Client: My target is a HigA family addiction module antidote protein from Alphaproteobacteria, possibly just one domain of it: MPMKSPAHPGRLINSSLAELDLSVAQAAESLGVSRAQLHRVIAGDSALSPEMALRLEVVIGSTADHWLRIQAAYDTAQVRARAGEITRGLKRAVSRPQSQQRSA

The starting design is a 94-residue minibinder: MRSELSEEEVRQLDRALEVIERALLSGASVFEVLREGIRYVPELRYILRRFPDDPREARKYFKIEVRGIIFFAEAHGEERYAREFRRVLEIASR

The predicted pose of the binder on its target:
Amino acid sequence: MPMKSPAHPGRLINSSLAELDLSVAQAAESLGVSRAQLHRVIAGDSALSPEMALRLEVVIGSTADHWLRIQAAYDTAQVRARAGEITRGLKRAVSRPQSQQRSA
Amino acid sequence: MRSELSEEEVRQLDRALEVIERALLSGASVFEVLREGIRYVPELRYILRRFPDDPREARKYFKIEVRGIIFFAEAHGEERYAREFRRVLEIASR
Repeated sequence: MPMKSPAHPGRLINSSLAELDLSVAQAAESLGVSRAQLHRVIAGDSALSPEMALRLEVVIGSTADHWLRIQAAYDTAQVRARAGEITRGLKRAVSRPQSQQRSA
Repeated sequence: MRSELSEEEVRQLDRALEVIERALLSGASVFEVLREGIRYVPELRYILRRFPDDPREARKYFKIEVRGIIFFAEAHGEERYAREFRRVLEIASR
């Protein structure tokens, strides 16, 4: 079993629908979104937006904040896998040296 | 580091596991399990509000929230807590 990369929150949506005996079509209707939109989130092809998180809170459960924390964990893992590319050439900001302030 | 959770978050997972598992193993009703767990997993609170007299529906949503805890623990590198809460889910499924 591969360790580490968090799964997209769409997997949690899918397992929650199974617990409630809801099809994707039924869930999309209840959520007020198109099937295609919901399918993309479940498949991990689209992010779980704040609006979707609030809809999930009402229709499925948990809280919008919790759904968004799960999405953020996924997003963070994805960018860390690309850290070399993303951080190339970046340097820590430098504060002014203390020795240049001795005039006081 | 494998875990991205703060010390406080880990303590909350540990406490949640303790009280939820103990209540389940003692044969407590889903409502008692929820009352014990809400202290450490506030996401459980809506279940009592929404289904105060329906233990079958409350159990479904309890299981949804436990799956959320498992998913959260896995996402932050807490493999042990993910395993422990899977056991909770199995017990709750009986």

How does it sit?

Consultant: Every structure and outcome here is a computed prediction, with nothing measured at the bench. The binder leans mainly on its helix 4. There, Tyr61 and Ile64 meet the target's Leu20 and Ile60, Lys63 and Arg67 form salt bridges with target Glu19, and Glu65 hydrogen-bonds to target Ser62. Farther along, Phe71 and Phe72 lie against the target. From binder helix 3, Tyr46 hydrogen-bonds to the backbone of Ser62.

Client: What does H76F do? The binder's His76, on helix 4, only grazes target Ala73.

Consultant: The mutant is about level by the score, so the start remains the current lead. Phe76 finds no lasting partner, and binder Ile64 loses target Ile60. The nonpolar ring apparently has little to grip here.

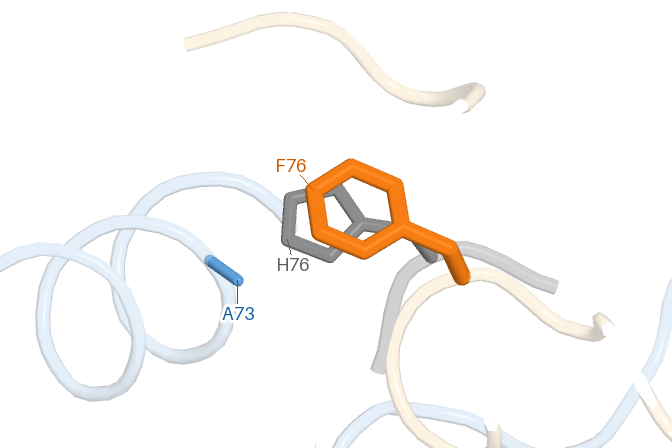
H76F near target Ala73, with the old side chain gray, the new one orange and target residues blue. Each close-up shows one of several predicted models, with close polar atoms joined by dashes; some don't hold up in repeat predictions, and the text doesn't count them.

Client: And E43Y? Glu43, on binder helix 3, rests against target His66.

Consultant: It comes out behind in the prediction. No reliable binding arrangement emerges, so it is only a guess that the ring is too bulky.

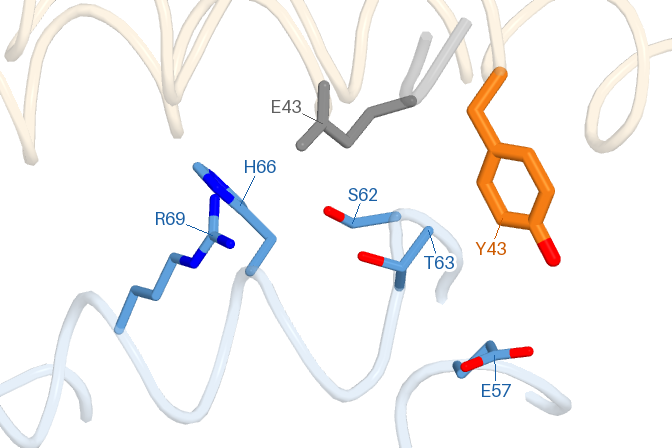
E43Y beside target Glu57, Ser62, Thr63, His66 and Arg69.

Client: What about E43D, at that same contact with His66?

Consultant: That is inferior by the score. Asp43 merely brushes target Thr63 and His66, while binder Phe71 loses target His8 and Pro9. Since the charge is unchanged, glutamate's longer reach probably matters.

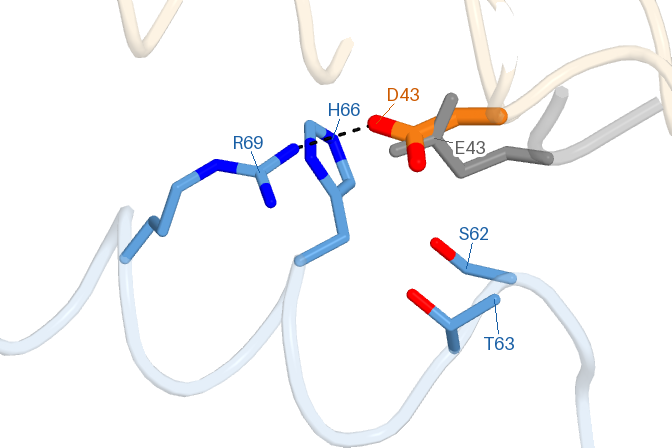
E43D with target Ser62, Thr63, His66 and Arg69.

Client: R67N replaces the helix 4 arginine that pairs with target Glu19. How does it fare?

Consultant: The prediction is roughly unchanged, and the substitution is not kept. Asn67 touches target Leu12 and hydrogen-bonds to Ser15, while binder Ile64 loses target Ile60. The new contacts may offset the missing salt bridge.

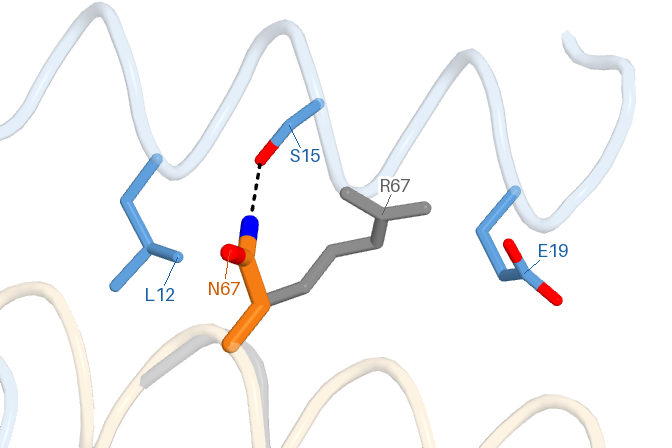
R67N with target Leu12, Ser15 and Glu19.

Client: And R50K? Arg50, on binder helix 3, skims target Glu57, Val58 and Ile60.

Consultant: It about ties with the current lead, which stays. Lys50 skims only Val58. Target Arg69 gains a salt bridge with binder Glu43 and loses its contacts with binder Glu9 and Phe72. Another flexible, positive side chain seems acceptable at position 50.

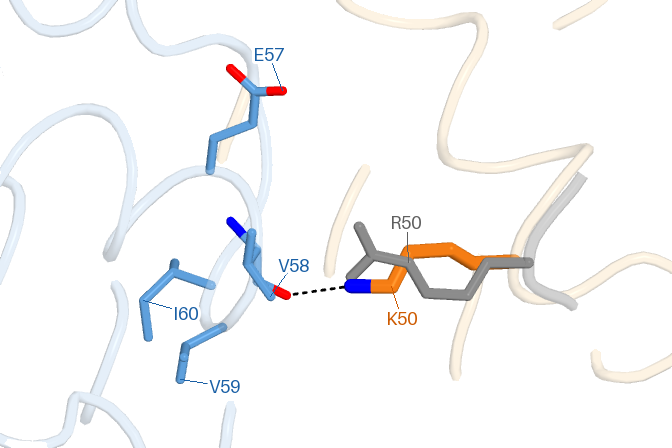
R50K near target Glu57, Val58, Val59 and Ile60.

Client: What happens with G68W? Binder Gly68, on helix 4, lies just within reach of target Leu12 and His66.

Consultant: The score hardly moves, so glycine stays. Trp68 lies against target Leu12, His66 and Ile70 and hydrogen-bonds to the His66 backbone. The contacts do not explain why this brings no gain.

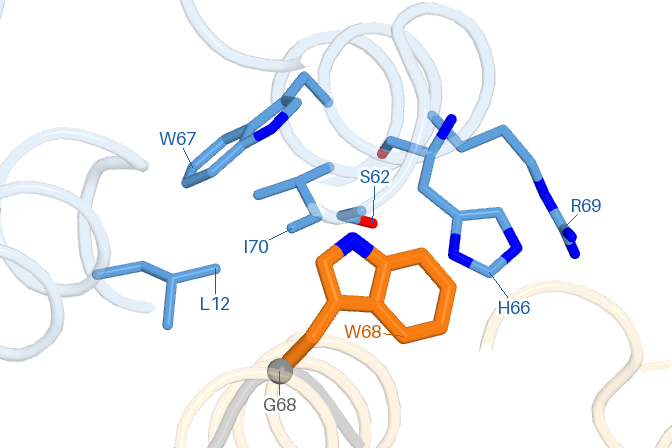
G68W among target Leu12, Ser62, His66, Trp67, Arg69 and Ile70.

Client: How about E9M? Glu9, on binder helix 1, has a salt bridge with target Arg69.

Consultant: It comes out about even and is not adopted. Met9 makes no persistent contact, but binder Glu43 now pairs with Arg69, which may compensate.

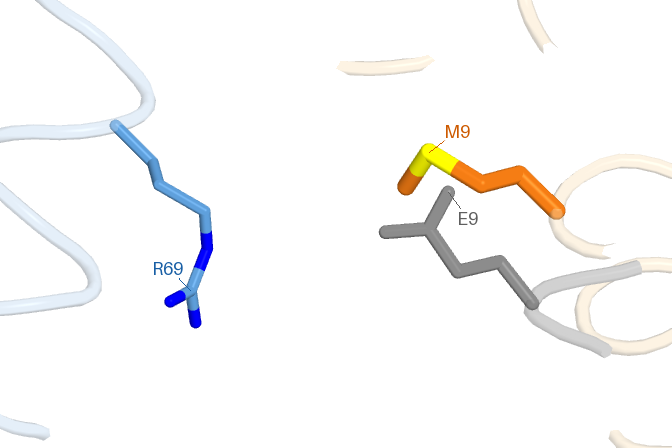
E9M with target Arg69.

Client: Take K60R+R67Y, both on helix 4. Lys60 lightly touches target Glu19 and Leu20, and Arg67 has its salt bridge to Glu19.

Consultant: This mutant falls behind in the prediction. Its placement on the target is uncertain. Losing a positive charge near Glu19 while adding a ring might be responsible, but neither substitution appears alone.

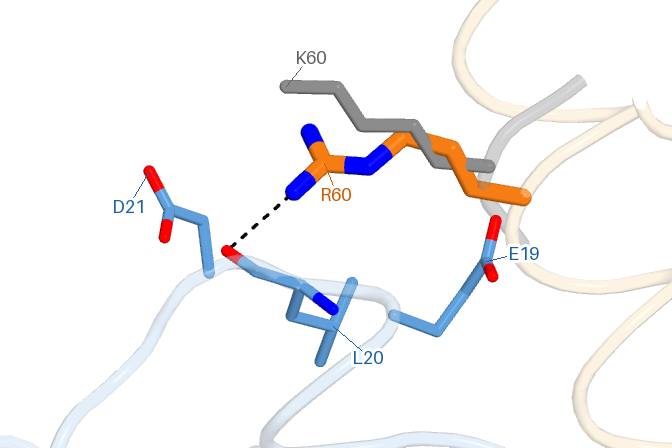
K60R near target Glu19, Leu20 and Asp21.

Client: What of R50W, replacing the arginine at the fringe of target Glu57, Val58 and Ile60?

Consultant: By the score it is far inferior, and there is no trustworthy arrangement to inspect. Given that lysine is tolerated, the rigid bulk or the lost positive charge is the likely cause. Even a residue with faint contacts can be costly to replace.

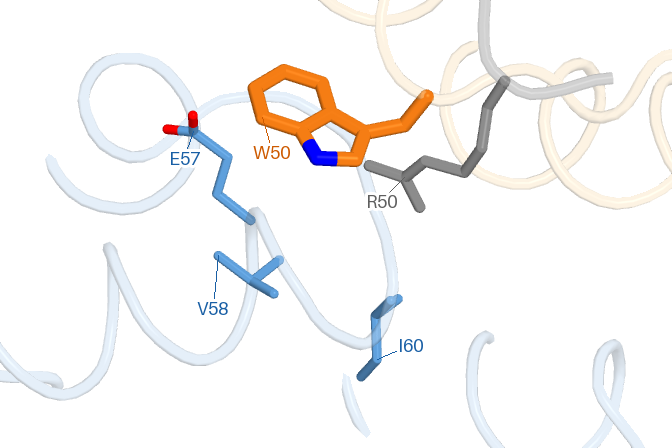
R50W beside target Glu57, Val58 and Ile60.

Client: And R2Q+F71N? Arg2, in a binder loop, has no stable target contact. Phe71, on helix 4, covers target Ala7, His8, Pro9, Arg11, Leu12 and Ile70.

Consultant: The pair comes out far behind, and the prediction cannot settle where the binder sits. I suspect that small, polar asparagine suits that largely nonpolar patch poorly, although R2Q cannot be excluded.

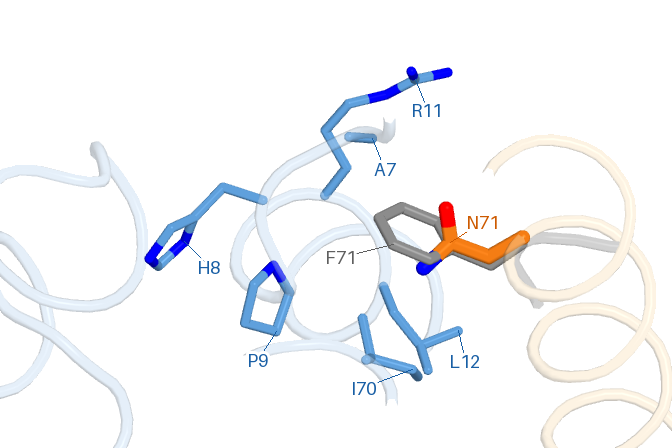
F71N with target Ala7, His8, Pro9, Arg11, Leu12 and Ile70.

Client: What does R67E do in place of the arginine paired with target Glu19?

Consultant: It is inferior by the score. Glu67 hydrogen-bonds to target Ser15 but puts a negative charge near Glu19. Neutral asparagine also reaches Ser15 and is tolerated, which points to repulsion as the problem.

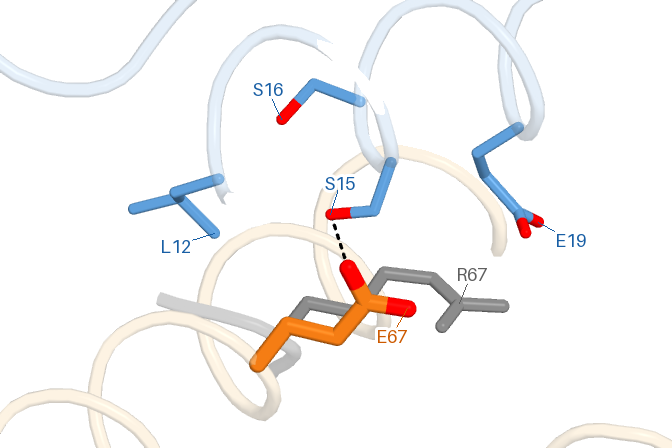
R67E with target Leu12, Ser15, Ser16 and Glu19.

Client: Consider F71M+H76Y. Phe71 covers the target patch around Ala7 and Leu12, and His76 grazes target Ala73.

Consultant: This mutant comes out ahead in the prediction and becomes the current lead. Met71 keeps just Ala7 and Leu12, Tyr76 settles against Ala73, and binder Ile64 loses target Ile60. Flexible methionine may fit the patch more comfortably, or tyrosine may add useful contact, but their contributions cannot be separated.

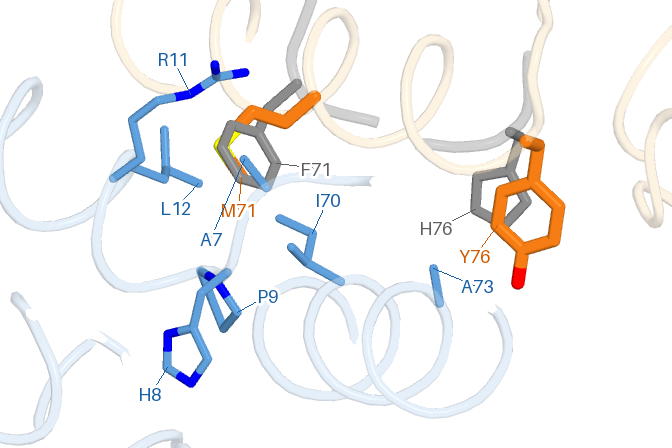
F71M+H76Y with target Ala7, His8, Pro9, Arg11, Leu12, Ile70 and Ala73.

Client: On that background, what about I64V+G77P? Ile64, on helix 4, contacts target Ser16, Glu19 and Leu20, while Gly77, in a loop, brushes target Met3.

Consultant: It is inferior to the current lead by the score. Val64 keeps the same partners, and Pro77 has no lasting one. Binder Met71 gains target Pro9, but binder Phe72 and Tyr76 lose target Arg69 and Ala73, respectively. Proline might distort the end of the helix, or valine might fill its space less well.

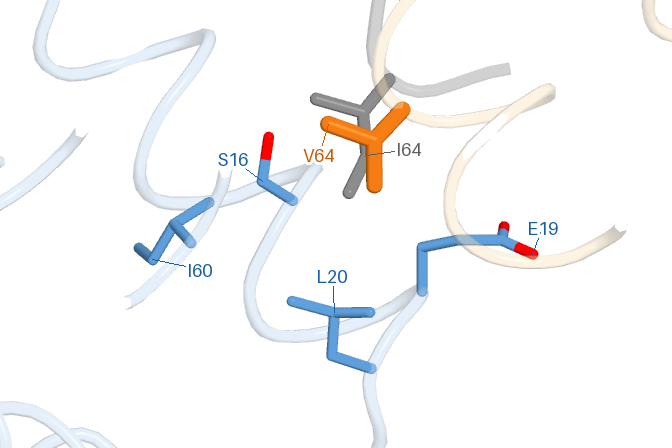
I64V with target Ser16, Glu19, Leu20 and Ile60.

Client: And F72L? Phe72, on binder helix 4, rests on target Arg69.

Consultant: Superior by the score, it is carried forward. Leu72 touches both Arg69 and Ile70 of the target. Binder Met71 also reaches Ile70, and binder Glu43 meets target His66 with a hydrogen bond, although Tyr76 leaves target Ala73. The smaller, branched side chain plausibly lets the helix seat better.

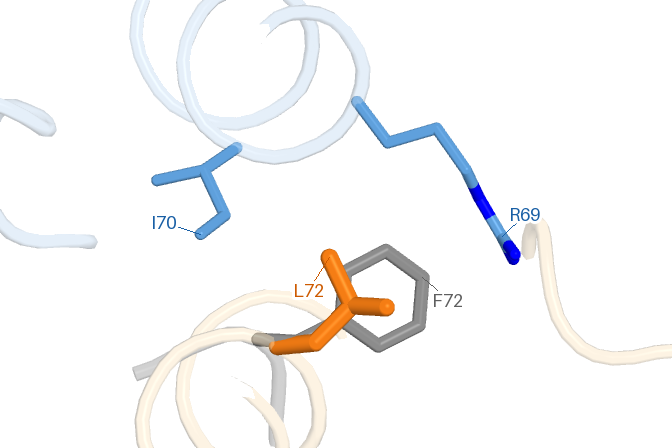
F72L with target Arg69 and Ile70.

Client: How does G68A do? Binder Gly68 now makes glancing contact with target Leu12 and Ile70.

Consultant: The prediction puts it ahead, making it the current lead. Ala68 only grazes target Leu12, Ser62 and Ile70. Binder Arg50 gains a hydrogen bond to the target's Val58 backbone, and binder Glu65 trades its bond to the Ser62 backbone for one to target His66. Alanine favors helices more than glycine or tryptophan does, so a steadier helix 4 is a possible explanation.

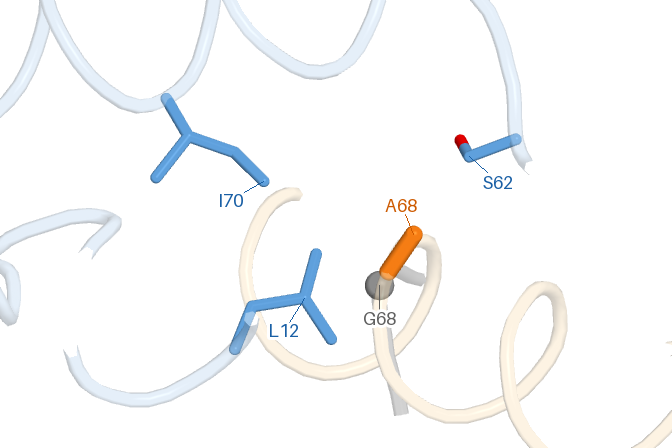
G68A near target Leu12, Ser62 and Ile70.

Client: What about L72Y? In the current lead, Leu72 nestles against target His66, Arg69 and Ile70.

Consultant: That comes out behind in the prediction, so leucine stays. Tyr72 keeps His66 and Arg69 but loses Ile70. Binder Glu65 switches back from His66 to the Ser62 backbone, Tyr76 regains target Ala73, and Lys60 loses target Glu19. Both aromatic residues at position 72 miss Ile70, suggesting that leucine's shape fits better.

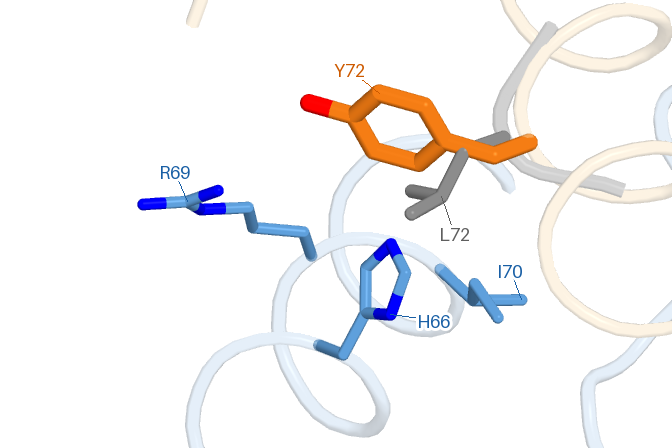
L72Y with target His66, Arg69 and Ile70.

Client: Which design is best overall?

Consultant: It is G68A+F71M+F72L+H76Y, far superior to the start by the score and with a confidently predicted interface: MRSELSEEEVRQLDRALEVIERALLSGASVFEVLREGIRYVPELRYILRRFPDDPREARKYFKIEVRAIIMLAEAYGEERYAREFRRVLEIASR

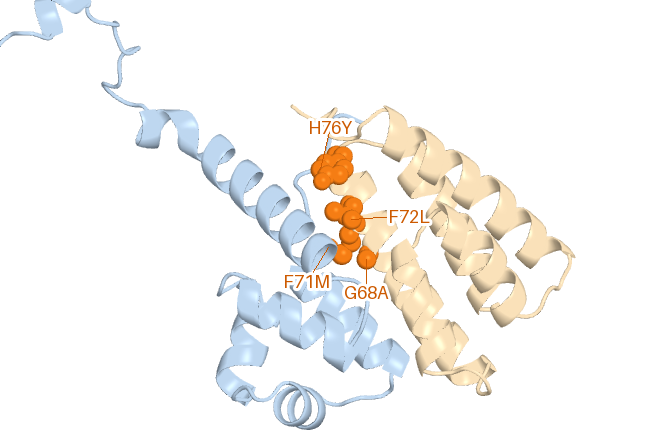
The final complex, with the target pale blue, the binder pale orange and side chains that differ from the start as orange spheres.

Client: So what does this target want from a binder?

Consultant: The predictions favor a helix that lays medium-sized nonpolar side chains around the target's Leu12 and Ile70. On the binder, that means leucine at 72, methionine at 71 and a small alanine at 68. Methionine is supported only together with Tyr76, which in the final design touches and hydrogen-bonds to target Arg69. Binder Tyr61 and Ile64 provide further nonpolar cover at target Leu20.

Around that core, they favor a positive or small neutral polar residue at binder position 67, near target Glu19, a glutamate at 43 to reach target His66, and arginine or lysine at 50. Binder Tyr46, Lys63 and Glu65 supply polar contacts, though no mutant tests them. The predictions disfavor a negative charge at 67, aspartate or tyrosine at 43, tryptophan at 50, aromatic rings at 72 and, less certainly, a small polar residue at 71.